Scientist: The target is a post-transcriptional regulator family protein from Kurthia, possibly just one domain of it: MMPFESLFQKLQTVLNMKCEDLQAQGVEQPNPSVIWHYFVHQQWCDVESEEEMHIHQMVSDLLALTKQQYCTYIEQTSYKMTPFAELEEEEIAALLES

The starting design is an 86-residue minibinder: SYEELKKMSKEEIAERYAELIDILEELAKEEEGDDKEIVEAIREFAKSFYEKLSSKEEISEEDIEELLRLETFLKRFEARRRRRKQ

Predicted structure:
């Protein structure tokens, strides 16, 4: 299940823009879902509801993502060899607790 | 670029913000749905930085970094928008 799915859909243009940026920097097949999970679990982890999220801050955060942050997150979460669709909610919750 | 913006005066930075805010306003009129909402939110956020410049004695690194992010967003958004219309 995609956290904050309504906002995820709303921000697709920005997520795709960031994926294009990462690809230009040499990231192979950057994934909007991975970017979204990075922010939900790393930078927005204290947010309890969509009402606490502000679009301008999310866009600013998304555009600020670096190649290093993206690639490091992939290595830490086992995304290196596993498509996002194979992660279960329990696995995501365990990452948040660590 | 960041280095070019670092050399600019407070007044020049403020003028650059004002120009981008005007462009975002026009873009918002042409967009619909989710993209319009995004453009409007970015415009309002850029305005908050712009309005604070009058009370500052010096431009912060954050002011410059945000200006760069605004310019990058606008260029990329416009490029994708043009591709959709072709």
């Amino acid at each position: 299940m995609m956290p904050f799915e309504s906002l995820f859909q709303k921000l697709q243009t920005v997520l795709n823009m960031k994926c294009e940026d990462l690809q230009a920097q040499g990231v192979e097949q950057p994934n909007p879902s991975v970017i979204w999970h990075y922010f939900v679990h790393q930078q927005w982890c204290d947010v309890e509801s969509e009402e606490e999220m502000h679009i301008h801050q999310m866009v600013s955060d998304l555009l600020a993502l670096t190649k290093q942050q993206y690639c490091t997150y992939i290595e830490q979460t086992s995304y290196k060899m596993t498509p996002f669709a194979e992660l279960e909610e329990e696995e995501i919750a365990a990452l948040l607790e660590s | 670029s960041y280095e070019e913006l670092k050399k600019m005066s407070k007044e020049e930075i403020a003028e650059r913000y004002a120009e981008l805010i005007d462009i975002l306003e026009e873009l918002a009129k042409e967009e619909e749905g989710d993209d319009k909402e995004i453009v409007e939110a970015i415009r309002e956020f850029a305005k908050s930085f712009y309005e604070k410049l009058s009370s500052k004695e010096e431009i912060s690194e954050e002011d410059i970094e945000e200006l760069l992010r605004l310019e990058t967003f606008l260029k990329r958004f416009e490029a994708r928008r043009r591709r959709r219309k072709q």

How does it sit?

Colleague: Its third and fourth helices lie against a helical face of the target. The binder's I38, I42, F73 and F77 cover a hydrophobic patch made of the target's L11, V14, M17, V59 and L63. At the edges, binder E37 pairs with target K10, and binder arginines meet target E20 and D21. All structures and outcomes here are model predictions, so experiments could tell a different story.

Scientist: Take E37A, F77Y and R80M. E37 and R80 form salt bridges to the target's K10 and E20, and F77 rests on its T13 and M17. Would this be a gain or a loss for binding?

Colleague: A predicted loss. A37 only grazes the target, and Y77 and M80 both settle on T13. Losing both salt bridges is a plausible cause, though the mutations come together.

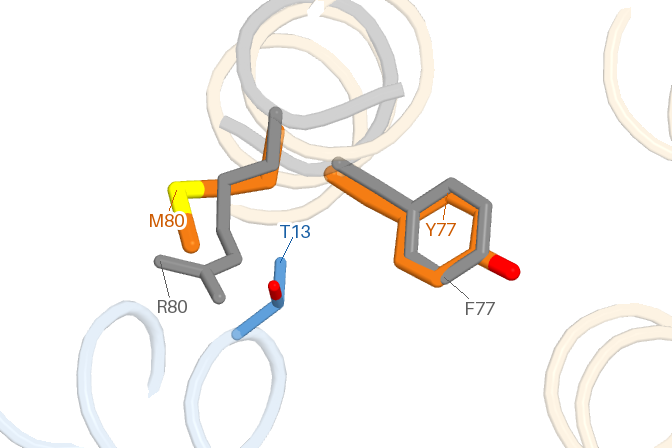
R80M and F77Y by target T13, with the old binder laid onto the new pose; in close-ups, old side chains are gray, new ones orange and target residues blue. Here and below, any dashes link polar atoms that lie close in one sampled model; the text counts only contacts that most of the models share.

Scientist: Could F77Y alone, at that spot on target T13 and M17, cost the binder some grip?

Colleague: No, the predicted grip stays about the same. Tyrosine keeps both contacts, so its hydroxyl seems tolerated, which points to the other mutations in the previous design. The start remains the baseline.

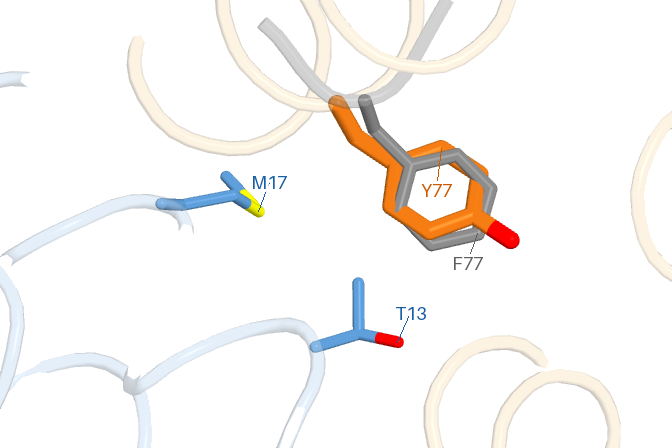
F77Y beside target T13 and M17.

Scientist: Now I38S, F77T and R83L. I38 touches target L11 and V14, F77 covers T13 and M17, and R83 pairs with E20. Is this variant predicted to bind more strongly?

Colleague: No, it appears to bind far more weakly, and no reliable pose emerges. Putting small polar side chains over the hydrophobic patch while removing a charge pair probably leaves too little to hold it.

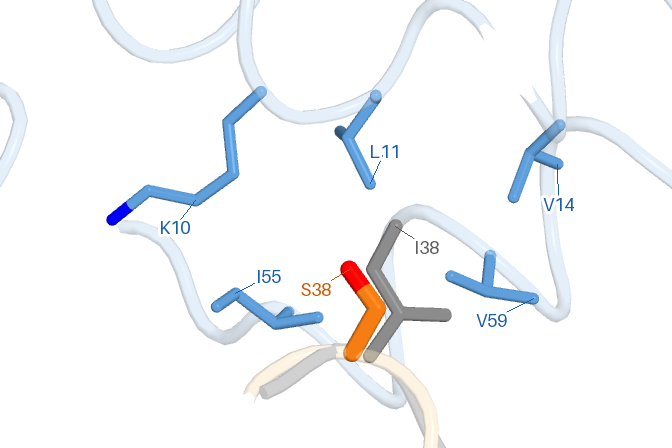
I38S near target K10, L11, V14, I55 and V59, with the variant laid onto the earlier pose.

Scientist: I42 sits against target V59. Would I42L be a gain or a loss?

Colleague: A predicted gain, and it becomes the baseline. Leucine reaches H56 as well as V59. The binder's E66 also gains a hydrogen bond to target S60, and its R69 meets L63 and A64. Branching farther from the backbone may let the helices settle better.

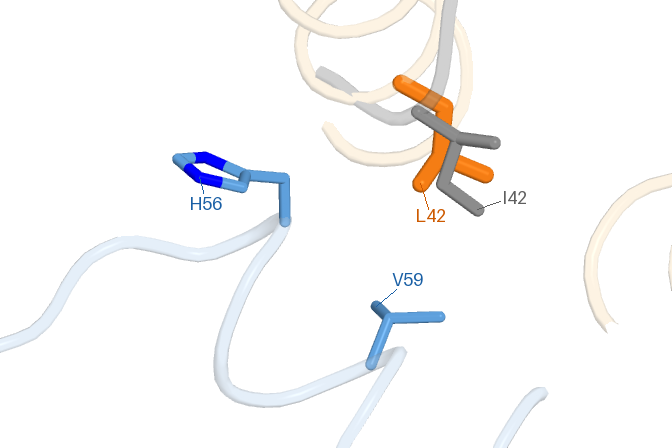
I42L with target H56 and V59.

Scientist: Could E37L, I38V and R76E cost some grip? On the target, E37 holds K10 and I55, I38 touches L11 and V14, and R76 bonds to E20, D21 and the M17 backbone.

Colleague: Yes, the modelled grip loosens. L37 keeps the packing without the salt bridge, V38 no longer reaches L11, and E76 puts a negative charge near D21. Repulsion is a likely contributor, but it isn't isolated.

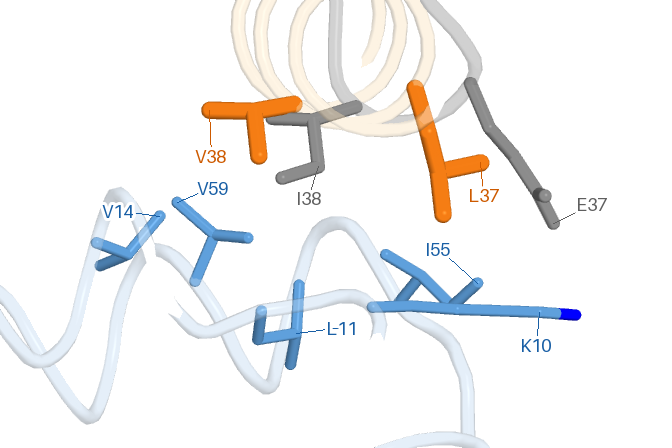
I38V and E37L near target K10, L11, V14, I55 and V59.

Scientist: Consider D34N, E37D and R80A. D34 leans on target K10, E37 pairs with it, and R80 contacts M17 and E20. Is stronger binding predicted?

Colleague: No, it appears weaker. N34 adds a hydrogen bond to the target's Q9 backbone, but D37 hardly reaches K10 and A80 has no lasting contact. Aspartate keeps the charge yet seems too short for the salt bridge.

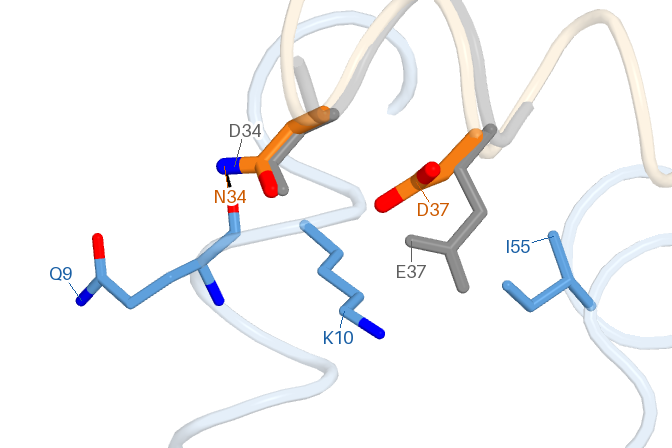
D34N and E37D near target Q9, K10 and I55.

Scientist: What about A41S, A46S and F77M? A41 touches target I55, A46 has no steady contact, and F77 lies on T13 and M17. Gain or loss?

Colleague: A predicted gain, so all three enter the baseline. S41 keeps I55 and hydrogen-bonds to the target's H56 backbone, S46 stays out of contact, and M77 rests on M17. The binder's I38 loses V14, and R80 loses its E20 salt bridge. The new bond or methionine's flexibility might help, but neither can be singled out.

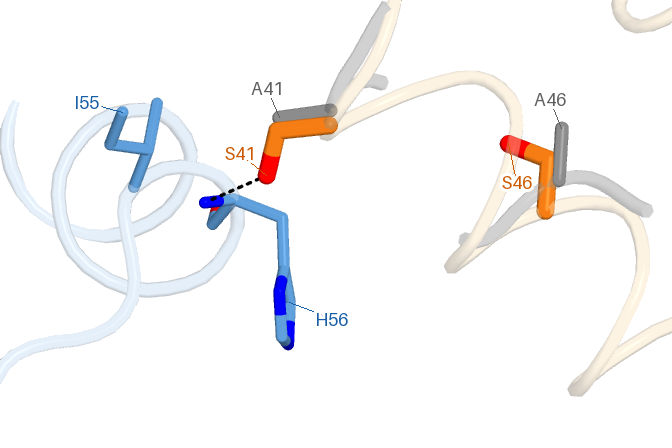
A41S and A46S, with target I55 and H56.

Scientist: Could F45Y, F73S and R80W cost some grip? F45 contacts target H56, F73 spans V14, M17 and L63, and R80 touches M17.

Colleague: Yes, the predicted grip loosens greatly. Y45 keeps H56, and W80 spreads over T13, N16, M17 and E20, but S73 only brushes the target and binder L42 loses V59. Extra contact at the rim probably cannot replace a ring in the centre.

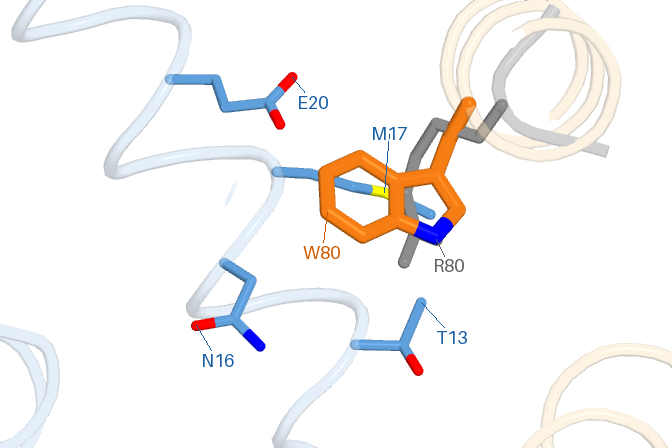
R80W by target T13, N16, M17 and E20, with the old binder laid onto the new pose.

Scientist: R69 lies against target L63 and A64. Is R69Q predicted to bind more strongly?

Colleague: No, it appears comparable, and the baseline keeps arginine. Glutamine touches both residues and S60 too, suggesting that this position relies more on packing than on charge.

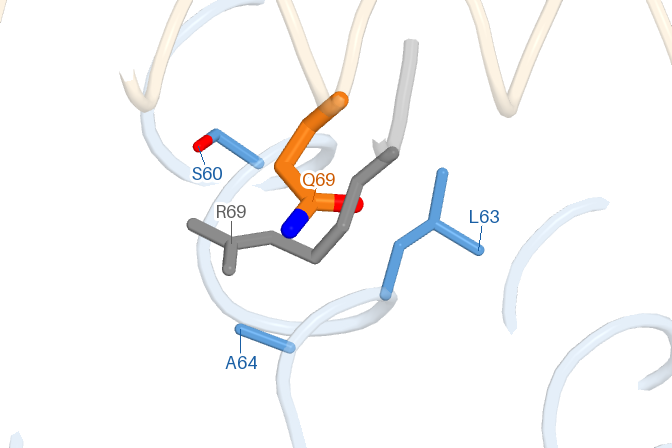
R69Q with target S60, L63 and A64.

Scientist: Would D34L, E37Q and F73W be a gain or a loss? D34 and E37 both engage target K10, while F73 covers V14, M17 and L63.

Colleague: A large predicted loss, and the pose shifts. L34 moves to T13 and V14, Q37 to H56 and V59, and W73 reaches K18 and D21. The binder's D35 leaves T13, and I38 leaves L11. Losing the K10 pairing, adding a bulkier ring, or both may push it out of register.

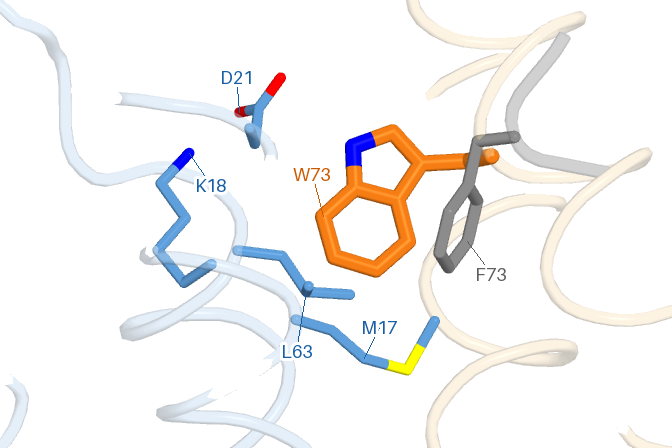
F73W by target M17, K18, D21 and L63, with the old binder laid onto the new pose.

Scientist: Could I38M, L42E and E66Q cost some grip? I38 touches target L11, L42 sits on H56 and V59, and E66 hydrogen-bonds to S60.

Colleague: Yes, the computed grip loosens. M38 reaches more of the patch and E42 hydrogen-bonds to H56, while Q66 trades S60 for H56. A carboxylate against hydrophobic V59 may cost more in lost hydration than those contacts repay.

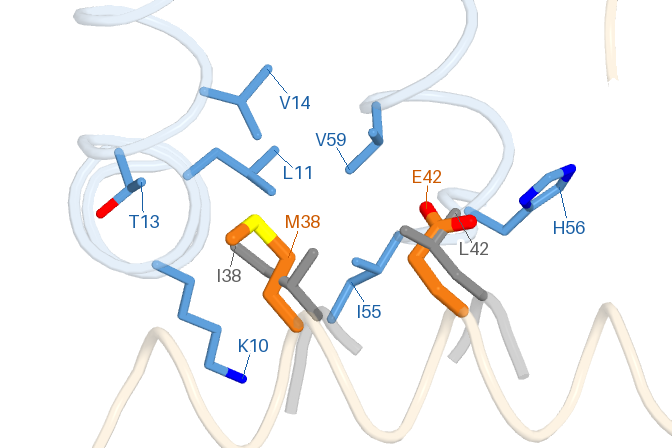
I38M and L42E among target K10, L11, T13, V14, I55, H56 and V59.

Scientist: Is L42F, at that same site on target H56 and V59, predicted to bind more strongly?

Colleague: No, it appears to bind more weakly. The ring keeps both contacts, but binder R69 loses L63 and A64, and F73 loses V14. Its bulk may displace the neighbouring helix, so being hydrophobic seems insufficient here.

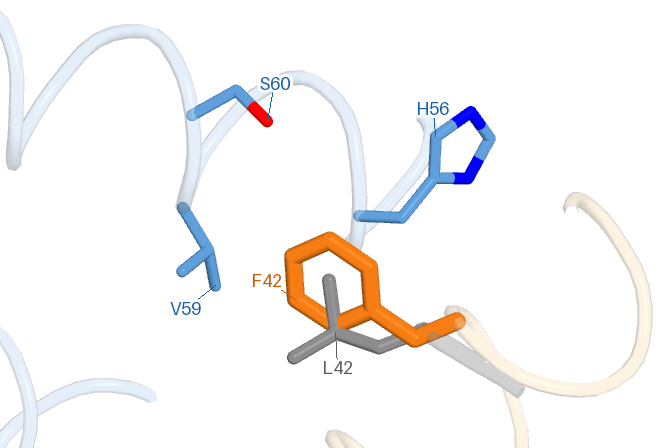
L42F with target H56, V59 and S60.

Scientist: F45 rests on target H56. Would F45Y by itself be a gain or a loss?

Colleague: Neither one, by prediction, so phenylalanine stays. Tyrosine meets H56 just the same. That suggests the large drop with F45Y, F73S and R80W comes from the latter pair.

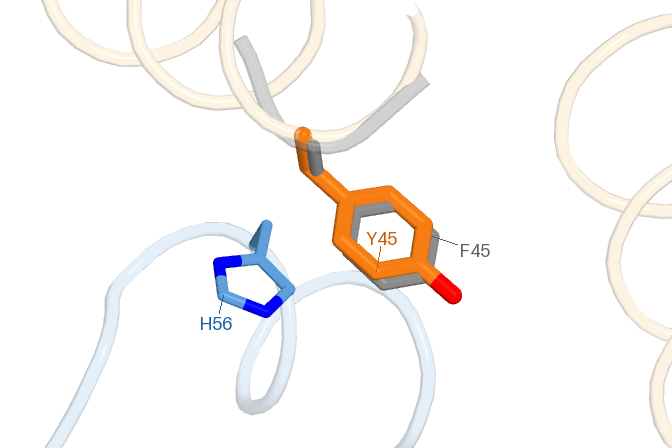
F45Y against target H56.

Scientist: L70 only skims target L63. Could L70V cost any grip?

Colleague: Yes, the predicted grip loosens. Valine makes no steady contact, but losing so faint a touch hardly explains it. Leucine may support the binder's own packing, and it generally suits helices better.

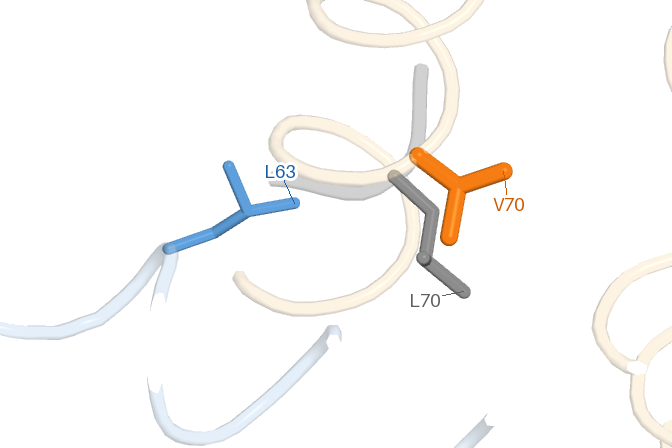
L70V near target L63.

Scientist: E66 hydrogen-bonds to target S60. Is E66F predicted to bind more strongly?

Colleague: Yes, it appears to, and it becomes the baseline. The ring lies against H56 and S60, and binder R69 also meets S60. Covering that surface seems worth more than an exposed hydrogen bond, even though S41 loses its bond to H56 and F73 leaves L63.

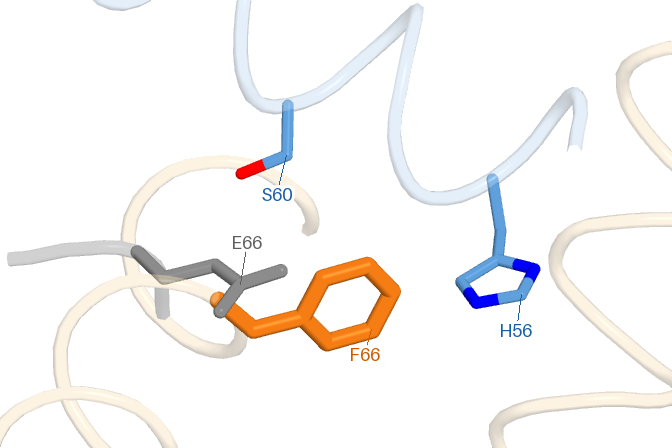
E66F with target H56 and S60.

Scientist: Would D34N, D35N and R69Q be a gain or a loss? D34 touches target K10, D35 hydrogen-bonds to T13, and R69 lies along S60, L63 and A64.

Colleague: Neither one; predicted binding is about the same, and the baseline stands. The amides preserve all those contacts, so these charges seem dispensable, at least together.

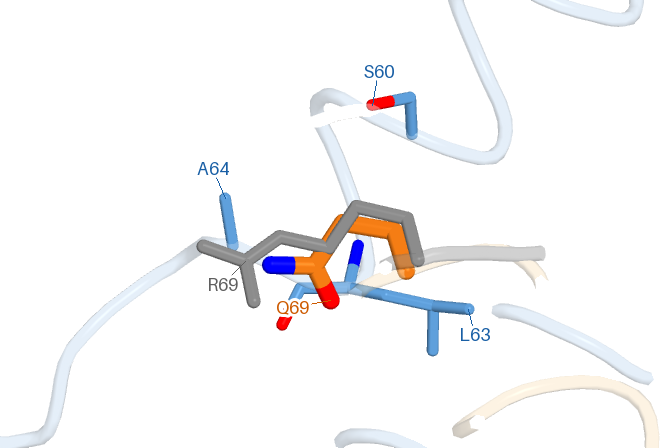
R69Q alongside target S60, L63 and A64.

Scientist: Which design comes out best overall?

Colleague: The one carrying A41S, L42 in place of isoleucine, A46S, E66F and F77M. It has a confidently modelled interface and is predicted to bind far better than the start: SYEELKKMSKEEIAERYAELIDILEELAKEEEGDDKEIVESLREFSKSFYEKLSSKEEISEEDIEFLLRLETFLKRMEARRRRRKQ

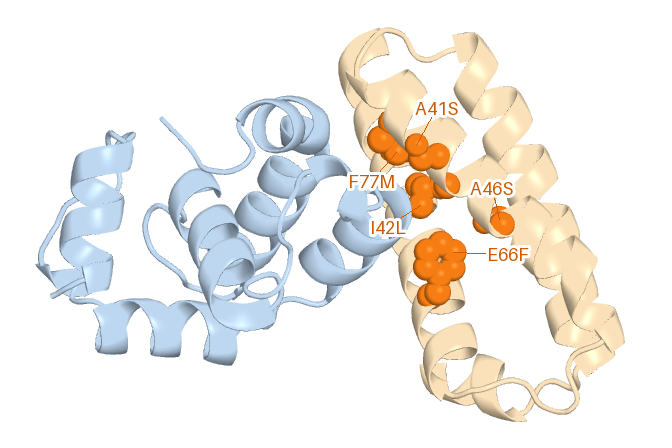
The final complex, with the target pale blue, the binder pale orange and side chains that differ from the start as orange spheres.

Scientist: So what does this target want from a binder?

Colleague: The predictions favor well-fitted hydrophobic side chains over its central patch: binder I38 on L11, L42 on H56 and V59, F73 on V14 and M17, and M77 on M17. They also favor rings at binder positions 45 and 66 around target H56, with leucine kept at 70. Size matters, since leucine at 42 beats both isoleucine and phenylalanine.

At the edges, they favor glutamate at binder position 37 for target K10, and arginines at 76 and 83 for the acidic patch of E20 and D21, although that evidence comes from combined mutations. Binder positions 34, 35 and 69 accept neutral amides. With the same caveat, they argue against small polar or charged residues over the hydrophobic patch, tryptophan at 73, and a negative charge facing target D21.